# Side-chain replacements in a nanobody designed against a phage head-tail adapter protein

Target, phage head-tail adapter protein: MIAGRMKYKLALLMPSTIENDFGEAKTTYEQTRIVNAERVKNNGRRSEEVGEHFPDYNAEFNIRDAHPVDENWRVQQLGGHLYTVTNIIPNIDKGMKTLICERVNE

Starting binder, a 118-residue nanobody: EVQLVESGGGLVQPGGSLTLSCAASGFTFRTALMAWYRQAPGKKRELVAAIISAGSTGYMDSVKGRFTISRDNAKNSVYLQMNSLRAEDTAVYYCARNDLETGGKDSWGQGTLVTVSS

Predicted complex (target, then binder):
């Protein structure tokens, strides 16, 4: 019934840590798959409560539960911004999960 | 510098087929996320299809089953096979490279026009 609500595409990016010749840890991200997602509607708070208008720093996406993803992965909304997954809220009854995300800046 | 050059657009009858090509240079193609977008007159640009380096694809619902995105890493090229074309597919089609290292900014080609008309 709700297939049309999953209008967005996310590329799921898996973190990997490598160490360079100087012993410094470096995180890289591997593109694993493109998945369908629904962007969760905000509660309607206006930016006026923050004064000046700021870019959207947070996003919530619903995806099917079967797709592998975990905290600290990144997701690229195609046509949109790059995000880090900070939390995952399962919805087992619907076979879905919600990715709680913060925008990657610079 | 990044260059994306689309070709293969044209006039086609409803129900017809067309193959779009995009020749890419100026970046490491085999590891790039590549996509096709389109923009119809008076409408916002919208994602049509995308393909990641590992070959996984994503399609907008209205083209799924009719359009196929593919890539040829030896030729630094990405393709869009469009079958069963409809009037609503009329648009300028753009090839894009998504730069995952700079926060998802896209690099765009100049576009190729597809017109589906009797």

The site comprised target strand residues Lys9, Leu13, Gln31, Arg33, Ile34 and Gln76, and loop residues Leu78 and Gly79. The nanobody met it with all three binding loops (CDR1 to CDR3) and framework residues Tyr37 and Leu47. All structures and binding outcomes were computed, and none was measured. Numbering is sequential along each chain, not by an antibody scheme, and residues below belong to the binder unless assigned to the target.

## 1. Thr57→Trp

Thr57→Trp in CDR2 scored below the starting design and was dropped. Threonine had only grazed target Ile34. The mutant could not be placed reliably on the target, so no contacts explained the cost of the bulky indole.

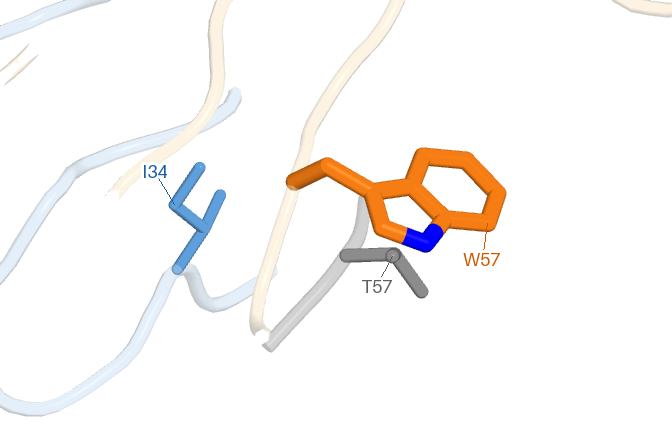
Thr57→Trp beside target Ile34, with the old side chain gray, the new one orange and target residues blue. Each close-up shows one of several predicted models, with close polar atoms joined by dashes; a bond that most other predictions lack is treated as absent in the text.

## 2. Leu100→Gln + Gly104→Glu

This CDR3 pair was predicted to be harmful and was discarded. Leu100 had rested against target Leu13, Gln31 and Gln76, while Gly104 made only marginal contact. No dependable complex emerged. Either the loss of nonpolar surface or a charge in place of a flexible glycine could have been responsible.

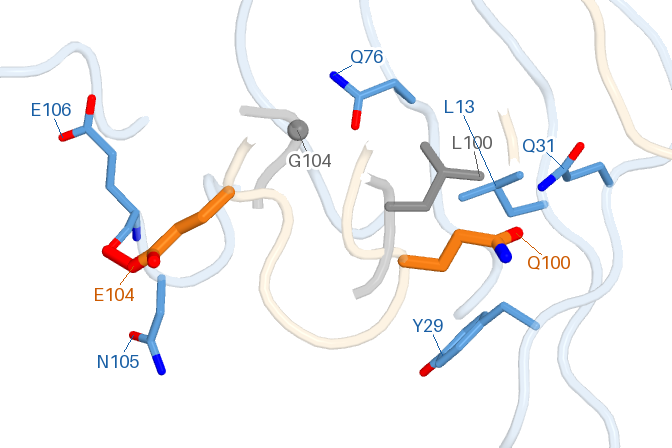
Leu100→Gln + Gly104→Glu with target Leu13, Gln31, Gln76 and Glu106.

## 3. Leu100→Thr

Leu100→Thr scored above the starting design and became the best design so far. Threonine kept leucine's packing against target Leu13 and Gln76 but gave up that against target Gln31. A compact side chain branched near the backbone may have suited CDR3 better, although no new contact accounted for the gain.

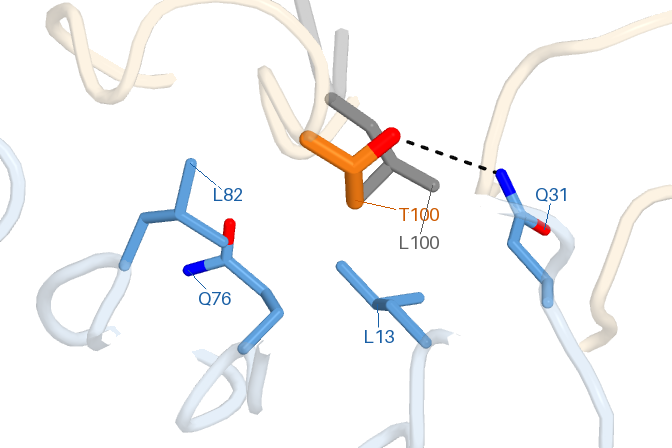
Leu100→Thr with target Leu13, Gln31, Gln76 and Leu82.

## 4. Asn98→Met + Asp99→His

This CDR3 mutant scored below the best design so far and was set aside. Asn98 had lain against target Gln76, whereas methionine found no lasting partner. His99 hydrogen-bonded to that glutamine, which aspartate had only brushed. Elsewhere, Ile52 gained packing against target Arg33, and Thr102 a hydrogen bond to target Arg74. These additions may not have offset the loss at position 98.

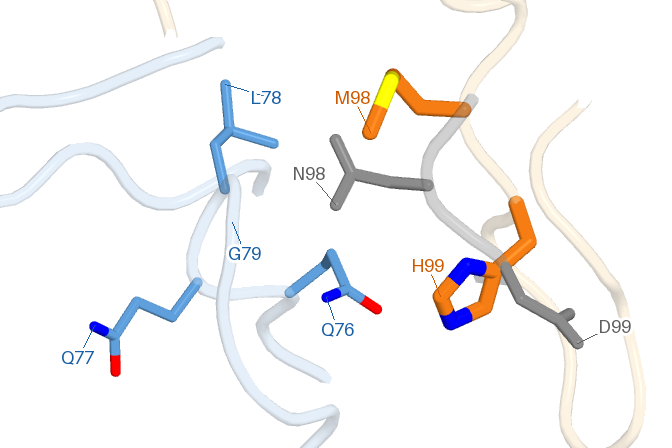
Asn98→Met + Asp99→His with target Gln76 to Gly79.

## 5. Asn98→Tyr + Asp106→Ile

These CDR3 replacements were predicted to be helpful, and both were carried forward. Tyrosine kept the contact with target Gln76, reached target Leu78 and hydrogen-bonded to the backbone of target Gly79. Position 106 lost its faint contact with target Gly80. Ile52 also gained packing against target Arg33, and Glu101 a hydrogen bond to the backbone of target Tyr29. Tyrosine, offering a broad ring and a polar tip, was the likelier contributor, but it was not tested alone.

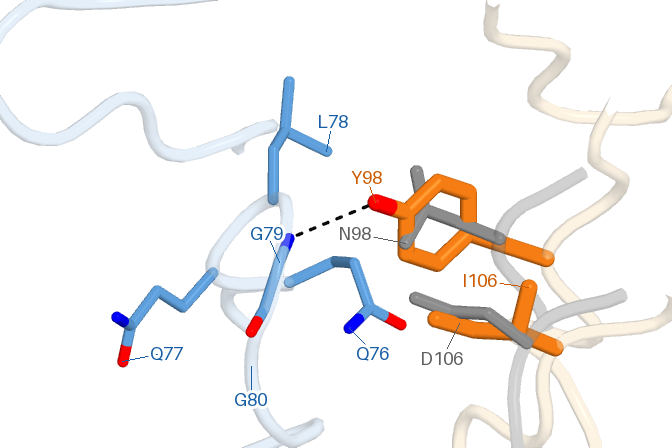
Asn98→Tyr + Asp106→Ile with target Gln76 to Gly80.

## 6. Ala54→Ile + Ser56→Asp

The CDR2 double mutant scored above the best design so far and replaced it. Ala54 had skimmed target Gln31, while the larger isoleucine settled against target Thr32. Ser56 had by now only a loose association with target Arg33 and Ile34. Aspartate packed against the former and hydrogen-bonded to the backbone of the latter. Added nonpolar surface and a negative charge beside arginine may both have helped.

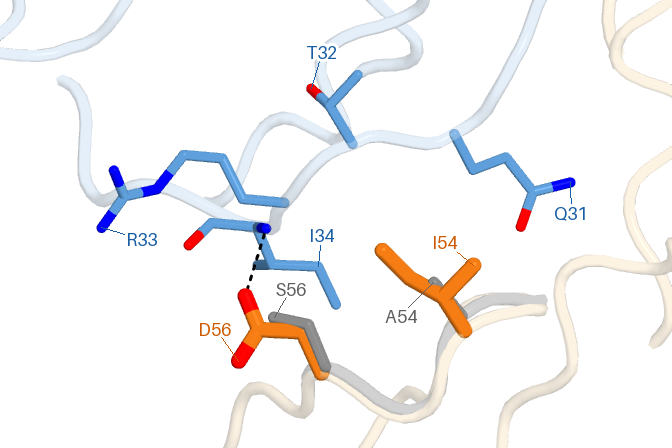
Ala54→Ile + Ser56→Asp with target Gln31 to Ile34.

## 7. Thr100→Ile

Thr100→Ile was predicted to be harmless but no better, so threonine stayed. Isoleucine retained the contacts with target Leu13 and Gln76 and added target Gln31, which lost a hydrogen bond with Ser53. The tie suggested that the shared branched shape mattered more at this CDR3 position than threonine's hydroxyl.

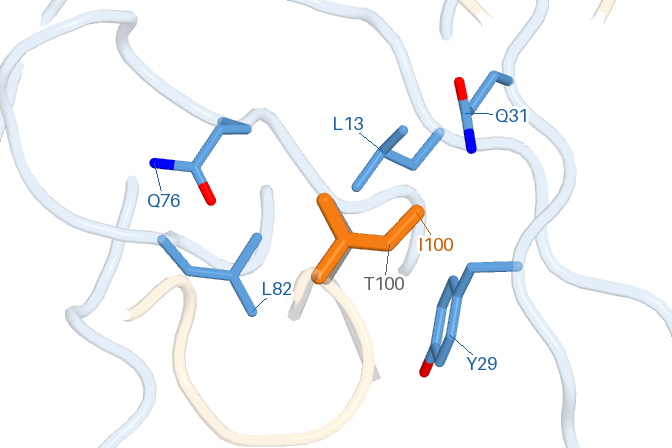
Thr100→Ile with target Leu13, Tyr29, Gln31 and Gln76.

## 8. Glu101→Leu + Gly103→Thr

This CDR3 pair scored about level with the best design so far and was not kept. Position 101 exchanged its hydrogen bond to target Tyr29 for packing against that residue, and its backbone bonded to target Arg74. Thr103 lay against target Glu106, whereas glycine had brushed target Leu82 and Val104. This stretch appeared to tolerate different chemistries.

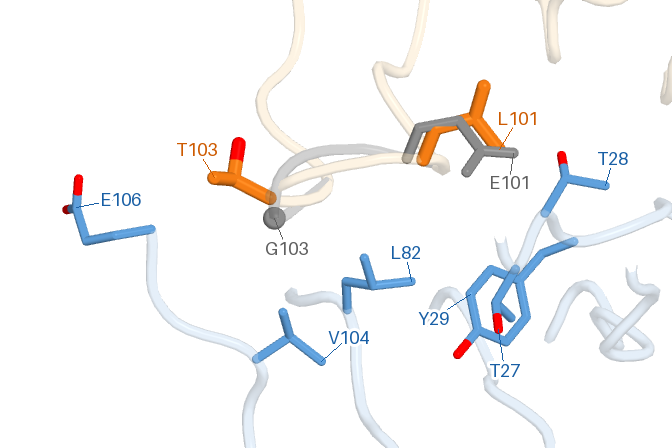
Glu101→Leu + Gly103→Thr with target Tyr29, Leu82, Val104 and Glu106.

## 9. Gly58→Leu + Gly104→Leu

Replacing these CDR2 and CDR3 glycines was predicted to be very harmful, and neither leucine was kept. Both glycines had made little contact. Leu58 pressed against target Lys9 and Ile34, Leu104 met target Glu106, and the Glu101 backbone bonded to target Arg74. However, Leu33 lost packing against target Gln76, Tyr37 lost packing against target Gly79, and Ser53 lost its bond to target Gln31. The extra bulk may have shifted the binder away from more valuable contacts.

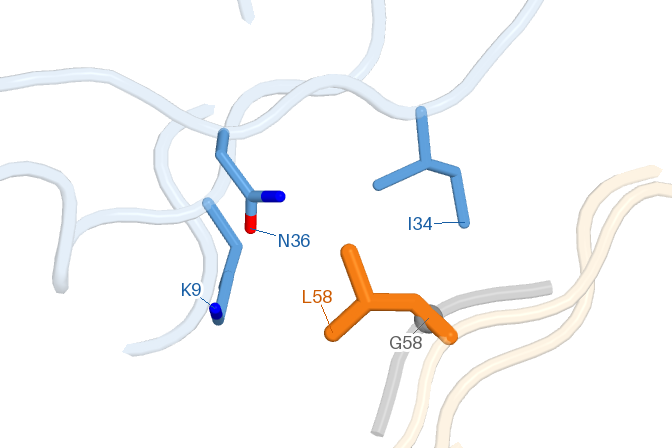
Gly58→Leu with target Lys9, Ile34 and Asn36.

## 10. Thr31→Ser + Ile52→Thr

Together these replacements were predicted to be neutral, and they were not adopted. In CDR1, position 31 kept its hydrogen bond to target Gln31, made through the binder's backbone. In CDR2, the smaller Thr52 held target Gln31 and Ile34 but released target Thr32 and Arg33. Leu33 traded target Leu78 for target Ala11, and Tyr37 lost packing against target Gly79. Threonine's branched shape may have preserved enough of isoleucine's fit.

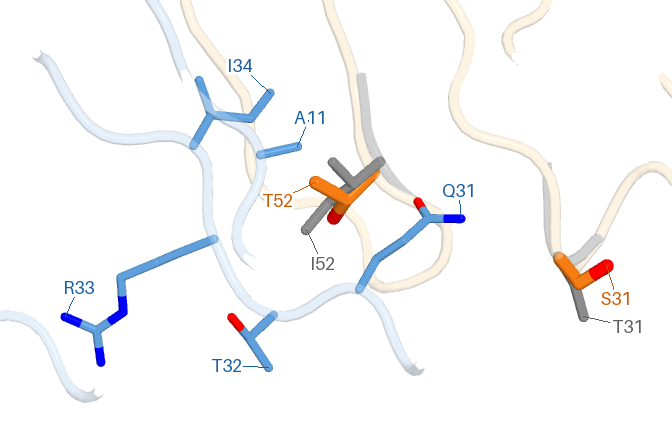
Thr31→Ser + Ile52→Thr with target Ala11 and Gln31 to Ile34.

## 11. Ala32→Lys + Ala50→Gly

This mutant roughly matched the best design so far, which stayed unchanged. Before and after, CDR1 position 32 only grazed target Gln31, and CDR2 position 50 only grazed target Ile34 and Leu78. Neither side chain seemed to contribute much.

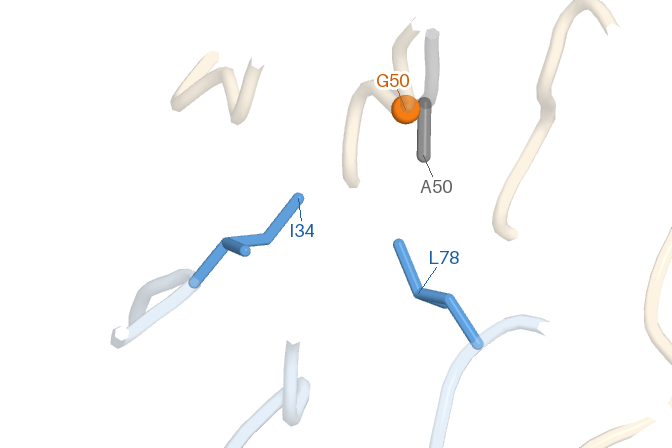
Ala50→Gly with target Ile34 and Leu78.

## 12. Thr31→Leu + Gly103→Asn

The pair was predicted to be helpful and was carried forward. Leu31 in CDR1 preserved the backbone hydrogen bond to target Gln31. In CDR3, where glycine had made only glancing contacts, Asn103 packed against target Glu106 and hydrogen-bonded to its backbone. An amide anchoring the target's chain end was a plausible explanation, though the replacements were not separated.

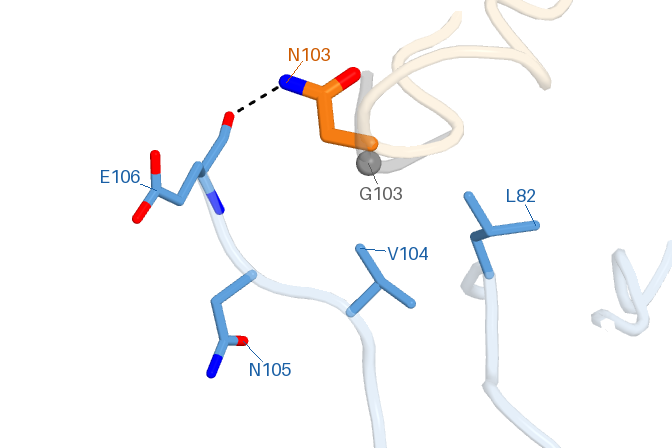
Gly103→Asn with target Leu82 and Val104 to Glu106.

## 13. Ile52→Gln + Ser53→Thr

This CDR2 mutant scored far below the best design so far and was rejected. Ile52 had spanned target Gln31 to Ile34, and the Ser53 backbone had bonded to target Gln31. The mutant had no trustworthy placement. A flexible, polar glutamine may have covered the strand poorly, or threonine's extra methyl may have crowded the loop.

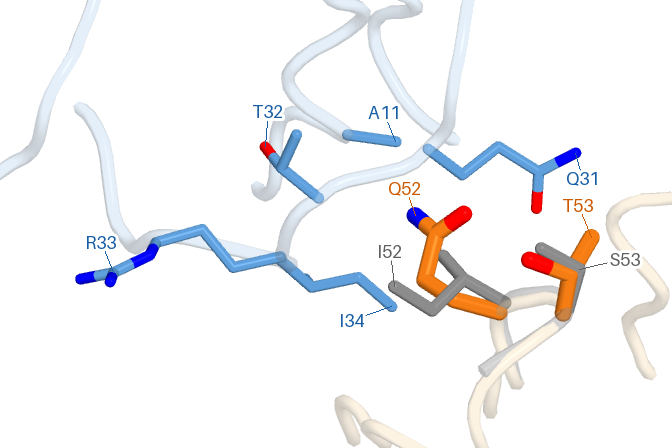
Ile52→Gln + Ser53→Thr laid onto the earlier design's pose, with target Ala11 and Gln31 to Ile34.

## 14. Leu33→His + Tyr98→Ser

These CDR1 and CDR3 replacements were predicted to be strongly harmful and were dropped. Both original residues had leaned on target Leu78, with Tyr98 also engaging target Gln76 and Gly79. The new complex could not be modelled with confidence, but two polar replacements probably removed the nonpolar cover from that leucine.

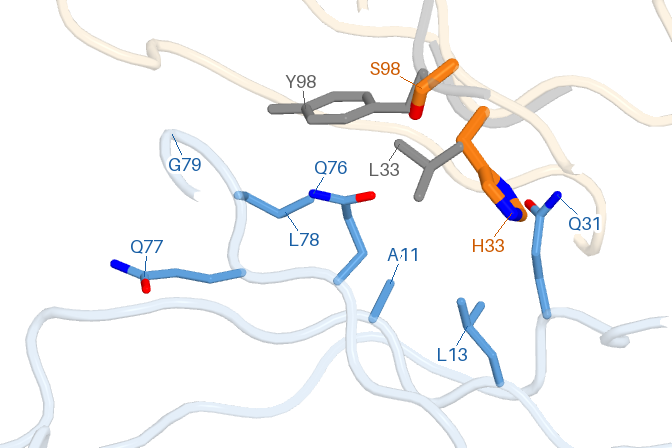
Leu33→His + Tyr98→Ser laid onto the earlier design's pose, with target Gln31 and Gln76 to Gly79.

## 15. Leu33→Ser + Ile51→Val

Scoring far below the best design so far, this mutant was discarded. Ser33 hydrogen-bonded to target Gln31 instead of covering target Leu78, and CDR2 position 51 lost a faint contact with target Ile34. The Glu101 backbone gained a bond to target Arg74. With Tyr98 intact and Ile51→Val a conservative change, the loss of Leu33 was the likelier cause.

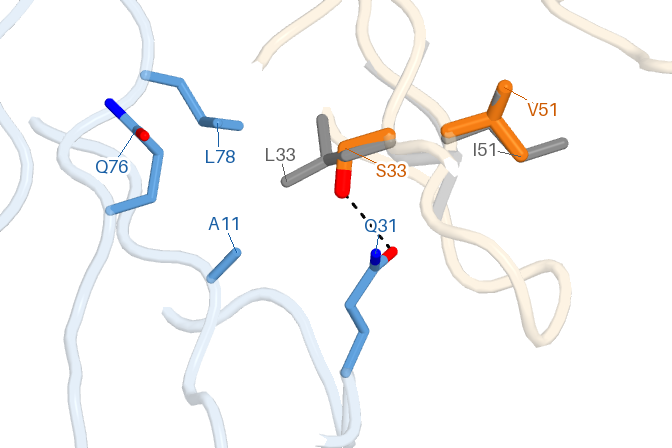
Leu33→Ser + Ile51→Val with target Ala11, Gln31, Gln76 and Leu78.

## 16. Leu33→Gln + Tyr98→Ser

This combination was predicted to be very harmful and was not retained. Gln33 merely skimmed target Leu78 and nearby residues, and Ser98 kept only a trace of tyrosine's contact with target Gln76. Thr100 also lost its packing there, although the Glu101 backbone bonded to target Arg74. Polar side chains again seemed poor substitutes around the target's leucine.

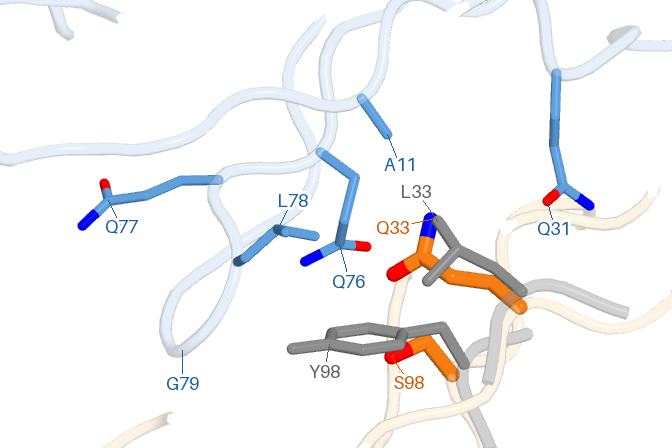
Leu33→Gln + Tyr98→Ser with target Ala11, Gln31 and Gln76 to Gly79.

## The best design and what the predictions favored

Mutant 12 was the best overall, scoring far above the start with a confidently predicted interface. It carried Thr31→Leu + Ala54→Ile + Ser56→Asp + Asn98→Tyr + Leu100→Thr + Gly103→Asn + Asp106→Ile.

Final sequence: EVQLVESGGGLVQPGGSLTLSCAASGFTFRLALMAWYRQAPGKKRELVAAIISIGDTGYMDSVKGRFTISRDNAKNSVYLQMNSLRAEDTAVYYCARYDTETNGKISWGQGTLVTVSS

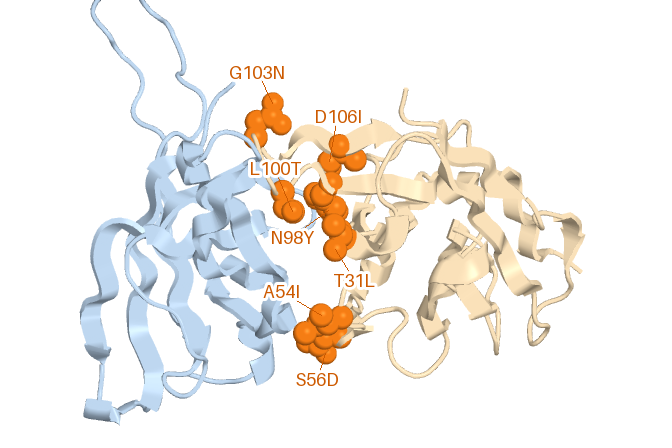
The final complex, with the target pale blue, the binder pale orange and side chains that differ from the start as orange spheres.

The predictions favored nonpolar cover for target Leu78 from Leu33, Leu47 and Tyr98, with Tyr37 and Tyr98 hydrogen-bonding to the backbone of target Gly79. Along target Gln31 to Ile34, they favored isoleucine or threonine at binder position 52 and the pairing of nonpolar Ile54 with acidic Asp56. Threonine or isoleucine also suited position 100, against target Leu13 and Gln76. Positions 31, 53 and 59 bonded through their own backbones, while polar Glu101 and Asn103 reached the target's backbone.

The predictions disfavored mutants with polar residues at position 33, serine or methionine at 98, glutamine at 52 or 100, tryptophan at 57, or larger residues in place of Gly58 and Gly104. Most of these came in pairs, so individual blame remained uncertain. Added contacts did not reliably help, and the favored designs extended the interface while keeping its central packing intact.